Designing a minibinder against the phospholipase A2 homolog Ts-K49b

The target is the basic phospholipase A2 homolog Ts-K49b.

Target sequence: GVIELTKMFVQEMGKNALTSYSLYGCNCGPGGRRKPMDATDSCCHVHKCCYKKLTDCDPIKDRYSYSWVNKAIVCGEDNPCLKEMCECDKAVAIRFRENLDTYDKKKKINLKLFCKKTSEQC

Starting binder sequence: NEEEVKQFKKEAPQMKKNIKEVLKIRFGDQYSDEEIEARTEKQAKIAEKEEWAKLREKIKENQ

Predicted starting complex, target first:
Amino acid sequence: GVIELTKMFVQEMGKNALTSYSLYGCNCGPGGRRKPMDATDSCCHVHKCCYKKLTDCDPIKDRYSYSWVNKAIVCGEDNPCLKEMCECDKAVAIRFRENLDTYDKKKKINLKLFCKKTSEQC
Amino acid sequence: NEEEVKQFKKEAPQMKKNIKEVLKIRFGDQYSDEEIEARTEKQAKIAEKEEWAKLREKIKENQ
């Protein structure tokens, strides 16, 4: 659920980083799945696509188990839907961190009206 | 112990803020700001209760 995703983001990026992403680009925050502007924007698009695979669990409410071992996220969940959710969350947290070098402050607050209106397929 | 409780009280508001930002990032296209606030409050209470439980167990272990 969101509690686990939040902890993963903090573990990978630190406790103060998240406000930099809540309106970023065309895919972070409101506006649905649109053509990504850059690698950071693509992180949000990919994660939205990853959650579409979850049919039997709630990505906000449902809890799953993971471990922080040697500064790495390890998913330990046996339920198939919760395992997939954990892997989606792990992947996006790492992907945000990996793309910090191309993060663009000019895209931090992006008006979604200027994004291509057609949905971008997974 | 008093230092661990002080640290917890500093971190709880930050965790709630972080939950809100994650909900905005991932679900801002699905929920209004009011719905995000409501879901943040519910999830933050759950997370806070868990962290209090962990702190209580740590204190018992050290005594």
């Amino acid at each position: 659920g969101v509690i686990e995703l939040t902890k993963m983001f903090v573990q990978e990026m630190g406790k103060n980083a998240l406000t930099s992403y809540s309106l970023y680009g065309c895919n972070c925050g409101p506006g649905g799945r649109r053509k990504p502007m850059d690698a950071t924007d693509s992180c949000c698009h990919v994660h939205k696509c990853c959650y579409k695979k979850l049919t039997d669990c709630d990505p906000i409410k449902d809890r799953y188990s993971y471990s922080w071992v040697n500064k790495a996220i390890v998913c330990g969940e046996d339920n198939p839907c919760l395992k997939e959710m954990c892997e989606c969350d792990k992947a996006v947290a790492i992907r945000f961190r990996e793309n910090l070098d191309t993060y663009d402050k000019k895209k931090k607050i992006n008006l979604k009206l200027f994004c291509k209106k057609t949905s971008e397929q997974c | 112990n008093e230092e661990e409780v002080k640290q917890f009280k500093k971190e709880a508001p930050q965790m709630k803020k972080n939950i809100k930002e994650v909900l905005k990032i991932r679900f801002g296209d699905q929920y209004s700001d009011e719905e995000i606030e409501a879901r943040t409050e519910k999830q933050a209470k759950i997370a806070e209760k868990e962290e209090w439980a962990k702190l209580r167990e740590k204190i018992k272990e050290n005594q």

Every structure and every effect on binding described here is inferred by computation, not measured.

The first variant is V22I. The valine, in the binder's first helix, rests against a hydrophobic patch formed by target V2, L5, T6, F9 and L18. The variant scores level with the parent sequence, the best design so far, and is not kept. Isoleucine meets the same residues, so its extra carbon seems to fit without adding much.

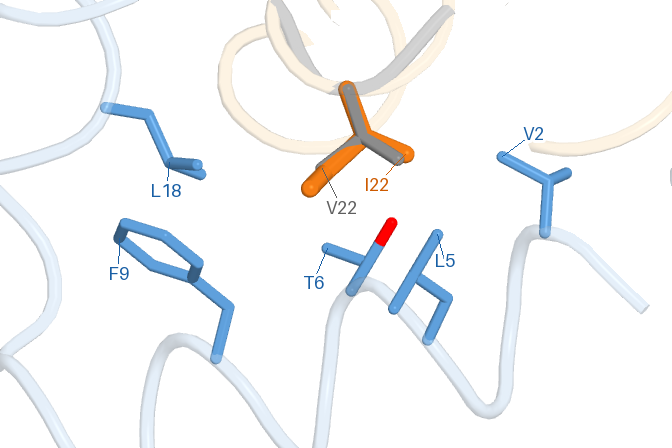
V22I beside target V2, L5, T6, F9 and L18, with the old side chain gray, the new one orange and target residues blue. Each close-up shows one of several predicted models, with close polar atoms joined by dashes; the text follows the consensus of the predictions, so the two can differ.

K24L replaces a first-helix lysine that lies against target S22. It scores slightly below the parent sequence and is dropped. Leucine still touches S22, and the scattered contact changes elsewhere offer no clear explanation.

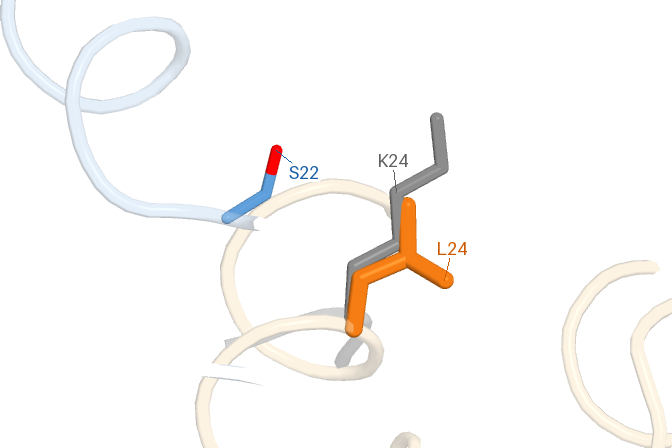
K24L beside target S22.

E21H+V22Q+F27W alters three first-helix residues. Binder E21 touches target L18 and T19 and hydrogen-bonds to S22, binder V22 occupies the hydrophobic patch, and binder F27 leans on target Y51, P59 and I60. The variant scores far below the parent sequence and is discarded. The binder can no longer be placed reliably on the target. Burying polar glutamine in the patch is a plausible cause, but the mutations are not separated here.

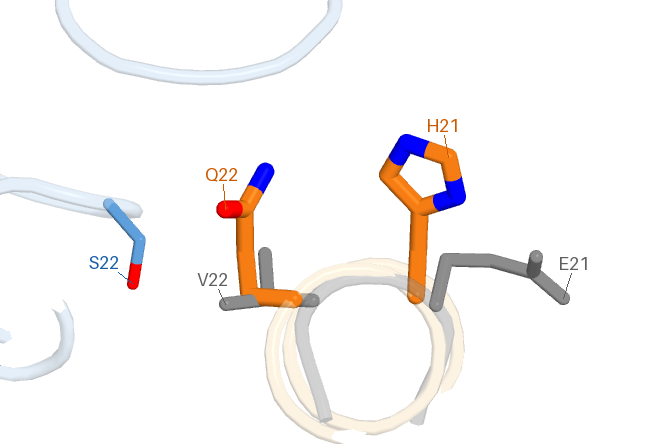
V22Q and E21H with target S22, the old binder overlaid on the new pose.

K54W, in the second helix, removes a positive charge close to target K7. This scores below the parent sequence, so lysine stays. Tryptophan finds no lasting contact, and the salt bridge from binder E51 to target K7 is among the interactions lost, which may outweigh any relief of repulsion.

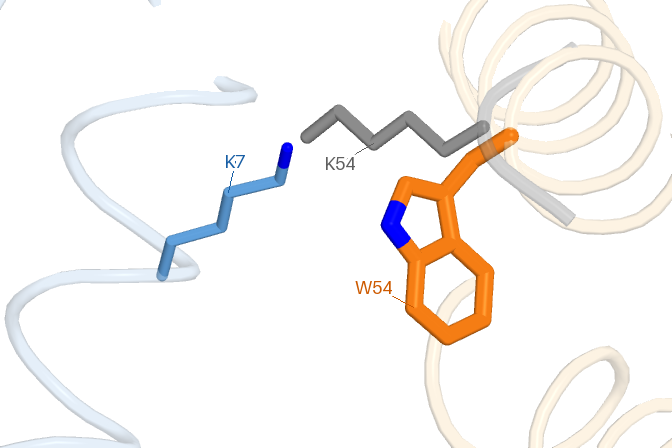
K54W near target K7.

V22I+K24Q+R26T changes the valine in the patch, the lysine beside target S22, and a first-helix arginine that hydrogen-bonds to target H47 while touching K48 and Y51. It scores above the parent sequence, and all three mutations are carried forward. Binder I22 keeps the patch contacts, binder Q24 only grazes target S22 and G29, and binder T26 touches target Y51 alone. Removing a positive charge next to target K48 may help, though this variant cannot assign the credit.

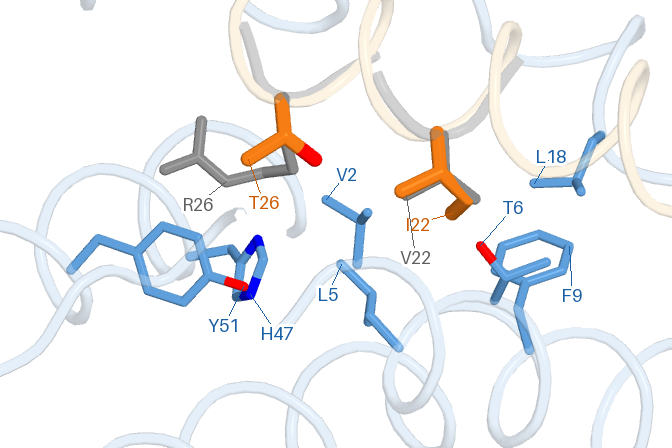
V22I and R26T with target V2, L5, T6, F9, L18, H47 and Y51.

I22K puts lysine where isoleucine fills the hydrophobic patch. The result scores far below the parent sequence and is rejected. No dependable bound arrangement emerges, probably because a charged group is costly to strip of water and bury among nonpolar side chains.

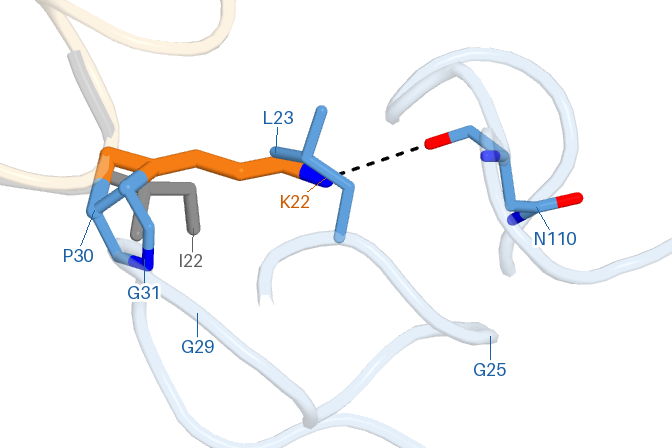
I22K with target L23, G25, G29, P30, G31 and N110, the old binder overlaid on the new pose.

F27I removes the aromatic ring lying against target Y51, P59 and I60. It scores below the parent sequence, and phenylalanine is retained. Isoleucine reaches only target I60, with which binder Y31 loses contact. The shorter, branched side chain appears unable to span this surface.

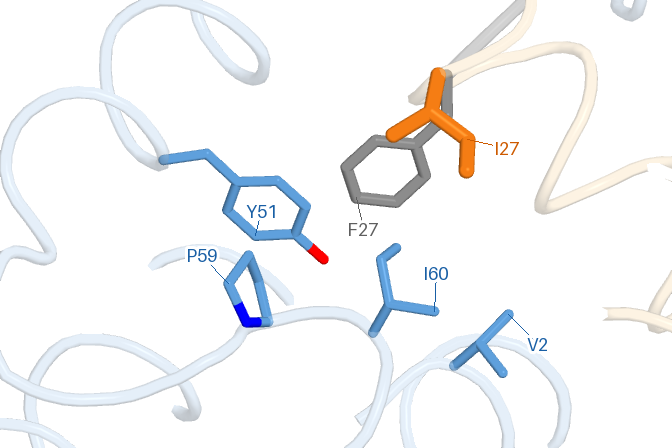
F27I with target V2, Y51, P59 and I60.

Next comes L23M+F27M+Q43W. Binder L23 touches target V2 and I60, binder F27 covers target Y51, P59 and I60, and binder Q43, in the second helix, meets target V2. Scoring far below the parent sequence, the variant is set aside. Its placement is too uncertain to yield contacts. Crowding by tryptophan or loss of the phenylalanine ring could contribute, but no single mutation can be blamed.

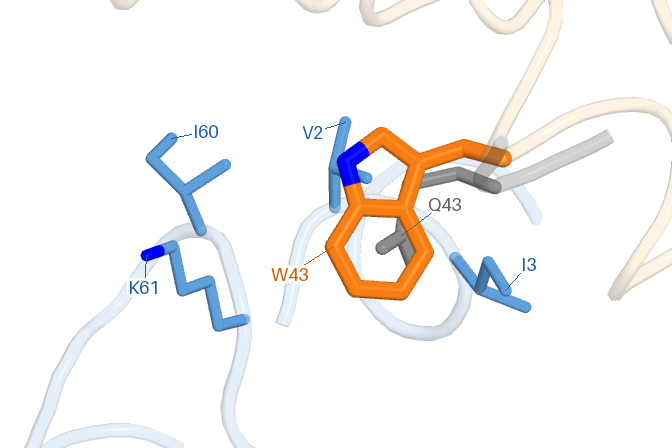
Q43W with target V2, I3, I60 and K61.

F27W, now alone, enlarges the ring facing target Y51, P59 and I60. The variant scores on a par with the parent sequence and is not adopted. Tryptophan preserves those contacts, suggesting that either aromatic ring can cover the site, and that this mutation alone is unlikely to explain the result of E21H+V22Q+F27W.

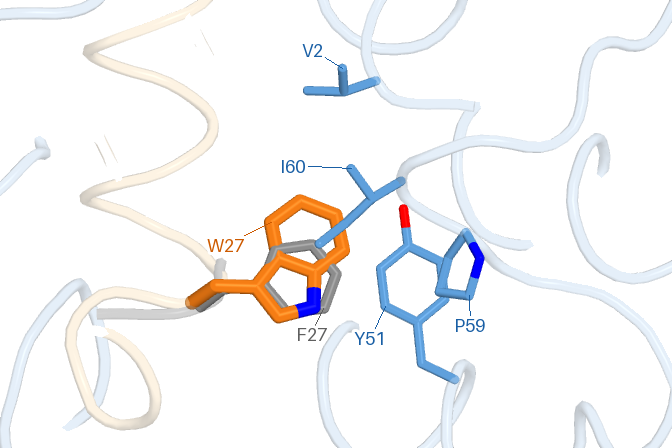
F27W with target V2, Y51, P59 and I60.

T26R restores the original arginine where threonine touches target Y51. The reversal scores below the parent sequence, so threonine stays. Arginine regains its hydrogen bond to target H47, but again brings its charge close to target K48. Repulsion plausibly costs more than the added contacts return. Because position 26 is isolated here, the result supports R26T as a contributor to the earlier gain.

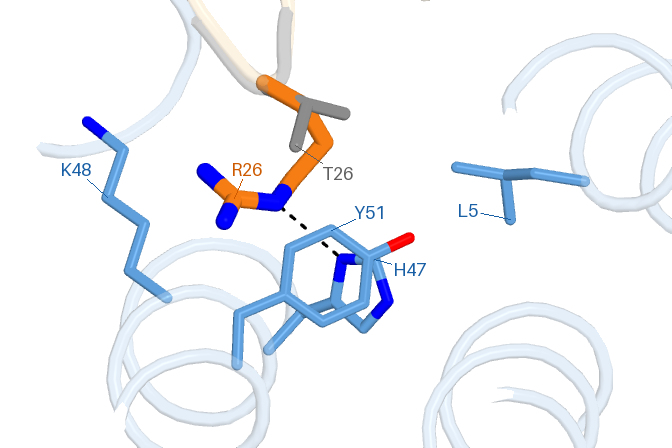
T26R with target L5, H47, K48 and Y51.

P13K replaces a first-helix proline that has no persistent contact with the target. It scores above the parent sequence and takes its place. Lysine makes no lasting contact either, but binder M15 now reaches target I3. Proline lacks the backbone NH used in helical hydrogen bonding, so replacing it may let the helix form or sit better.

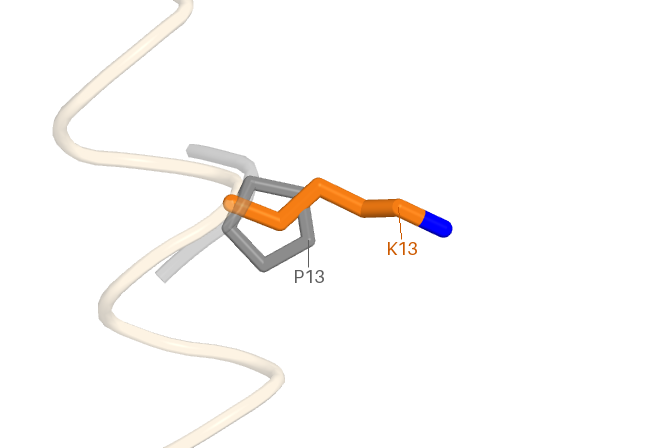
P13K, with no target residue near enough to be drawn.

In N18Y+T26V+I46K, the outgoing asparagine touches target L18, the threonine target Y51, and the second-helix isoleucine target I3. The combination scores about the same as the parent sequence, which stands. Tyrosine adds target V10 and A17, valine adds target H47, and lysine still meets target I3. Binder I22 loses target L18, however, so gains and losses may cancel.

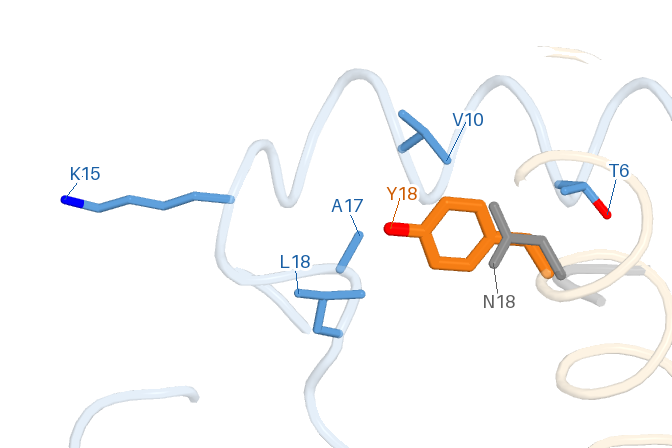
N18Y with target T6, V10, K15, A17 and L18.

Q24L changes a glutamine that merely brushes target S22 and G29. It scores even with the parent sequence and is left behind. Leucine is just as peripheral, so its hydrophobic surface probably has little to bury against.

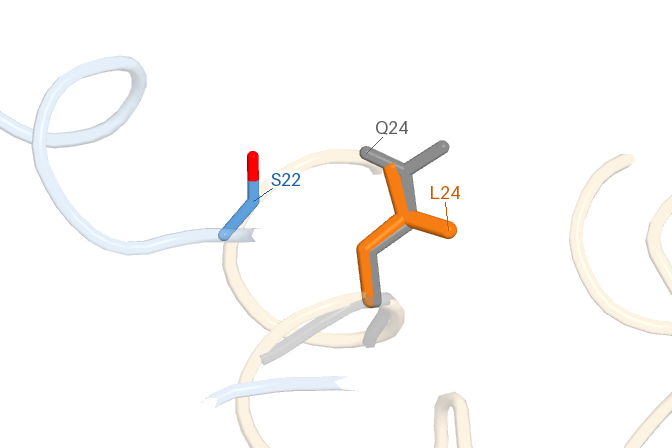
Q24L beside target S22.

I19M+E21M+I22L alters the target-facing side of the first helix. Binder I19 touches target V2 and T6, binder E21 meets target L18, T19 and S22, and binder I22 sits in the patch. The variant scores level with the parent sequence and is not retained. Binder M19 trades target T6 for I3, binder M21 lacks the hydrogen bond to target S22, and binder L22 loses target V2. The surface seems to tolerate these nonpolar replacements as a group.

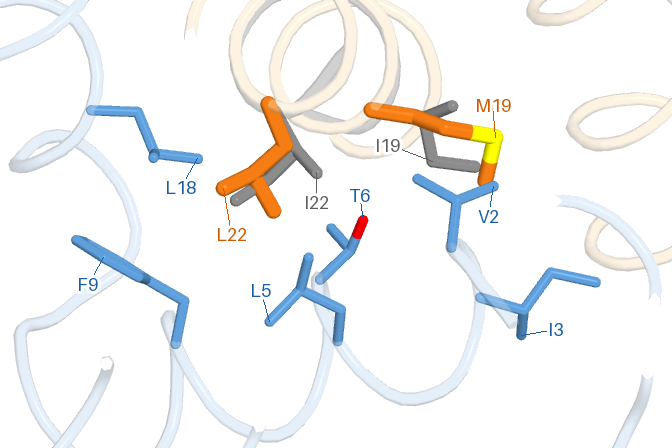
I22L and I19M with target V2, I3, L5, T6, F9 and L18.

I22M places an unbranched side chain where isoleucine contacts target V2, L5, T6, F9 and L18. This variant scores above the parent sequence and is carried forward. Methionine has the same partners, so the contacts alone do not explain the gain. Its length and flexibility may let it fit the patch more closely than the branched residues do.

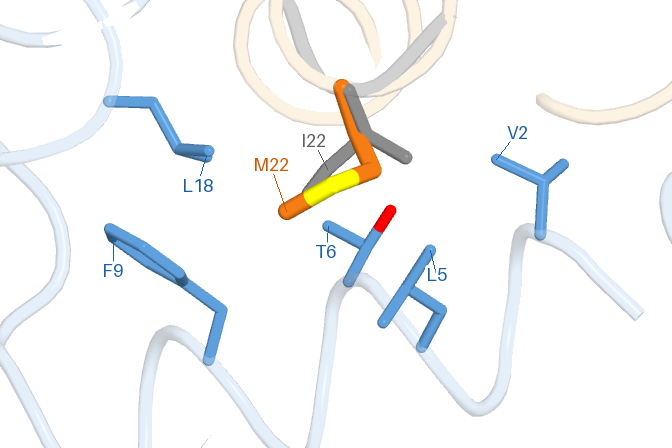
I22M with target V2, L5, T6, F9 and L18.

R39Y exchanges a second-helix arginine that rests on target I60. It scores much like the parent sequence, and arginine remains. Tyrosine keeps that contact and also reaches target K61, an addition that appears to matter little.

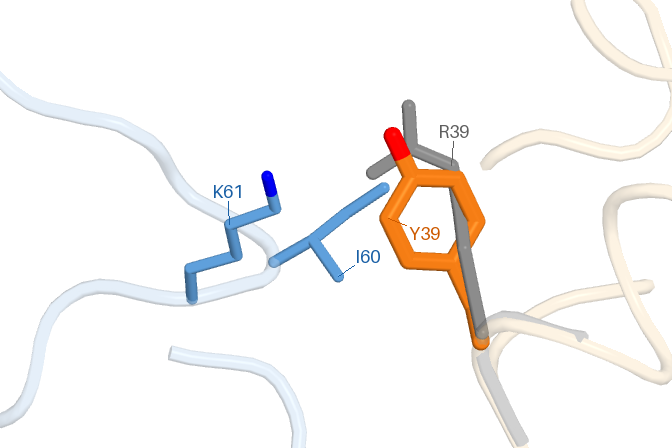
R39Y with target I60 and K61.

N18Y is now made alone, replacing a first-helix asparagine that touches target L18 and hydrogen-bonds to the backbone of target K15. It scores below the parent sequence and is dropped. Tyrosine keeps these interactions and adds target V10, but binder Q14 and E21 lose their hydrogen bonds to the target, and binder M15 loses target I3. The ring may unsettle its neighbors, a cost that the different surrounding residues in N18Y+T26V+I46K could have masked.

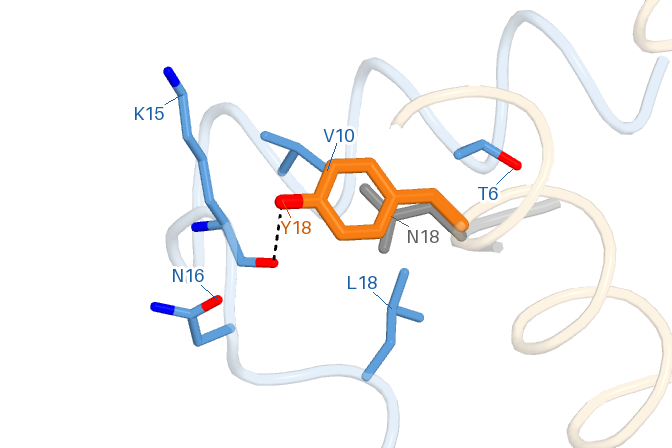
N18Y with target T6, V10, K15, N16 and L18.

Q14E puts a negative charge where a first-helix glutamine hydrogen-bonds to the backbone of target K15. The variant scores about level with the parent sequence and is not taken up. Glutamate only skims K15, and binder N18 also loses its bond to that backbone, suggesting that these hydrogen bonds contribute modestly.

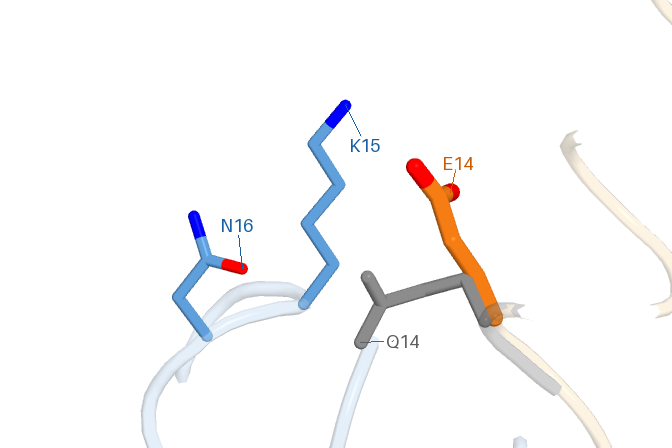
Q14E with target K15 and N16.

The best design overall carries P13K+V22M+K24Q+R26T. It scores far above the starting binder, and its interface is predicted with confidence.

Final binder sequence: NEEEVKQFKKEAKQMKKNIKEMLQITFGDQYSDEEIEARTEKQAKIAEKEEWAKLREKIKENQ

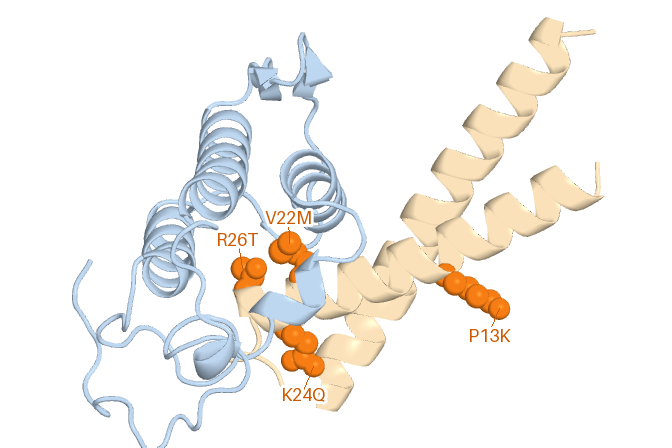
The final complex, with the target pale blue, the binder pale orange and the side chains that differ from the start as orange spheres.

The predictions favor an interface carried by the binder's first helix. Position 22 needs a nonpolar side chain for the patch of target V2, L5, T6, F9 and L18, with methionine the best of those tried. Position 27 prefers an aromatic ring across target Y51, P59 and I60. Position 26, near target K48, does better with small, neutral threonine, and position 13 with helix-compatible lysine. Positions 14, 24 and 39 appear more permissive.

The predictions argue against a positive charge at binder position 22 or 26, proline at 13, isoleucine at 27, tyrosine introduced alone at 18, and tryptophan at 54. For predicted binding to this target, a good nonpolar fit and compatible charges seem to matter more than simply touching additional residues.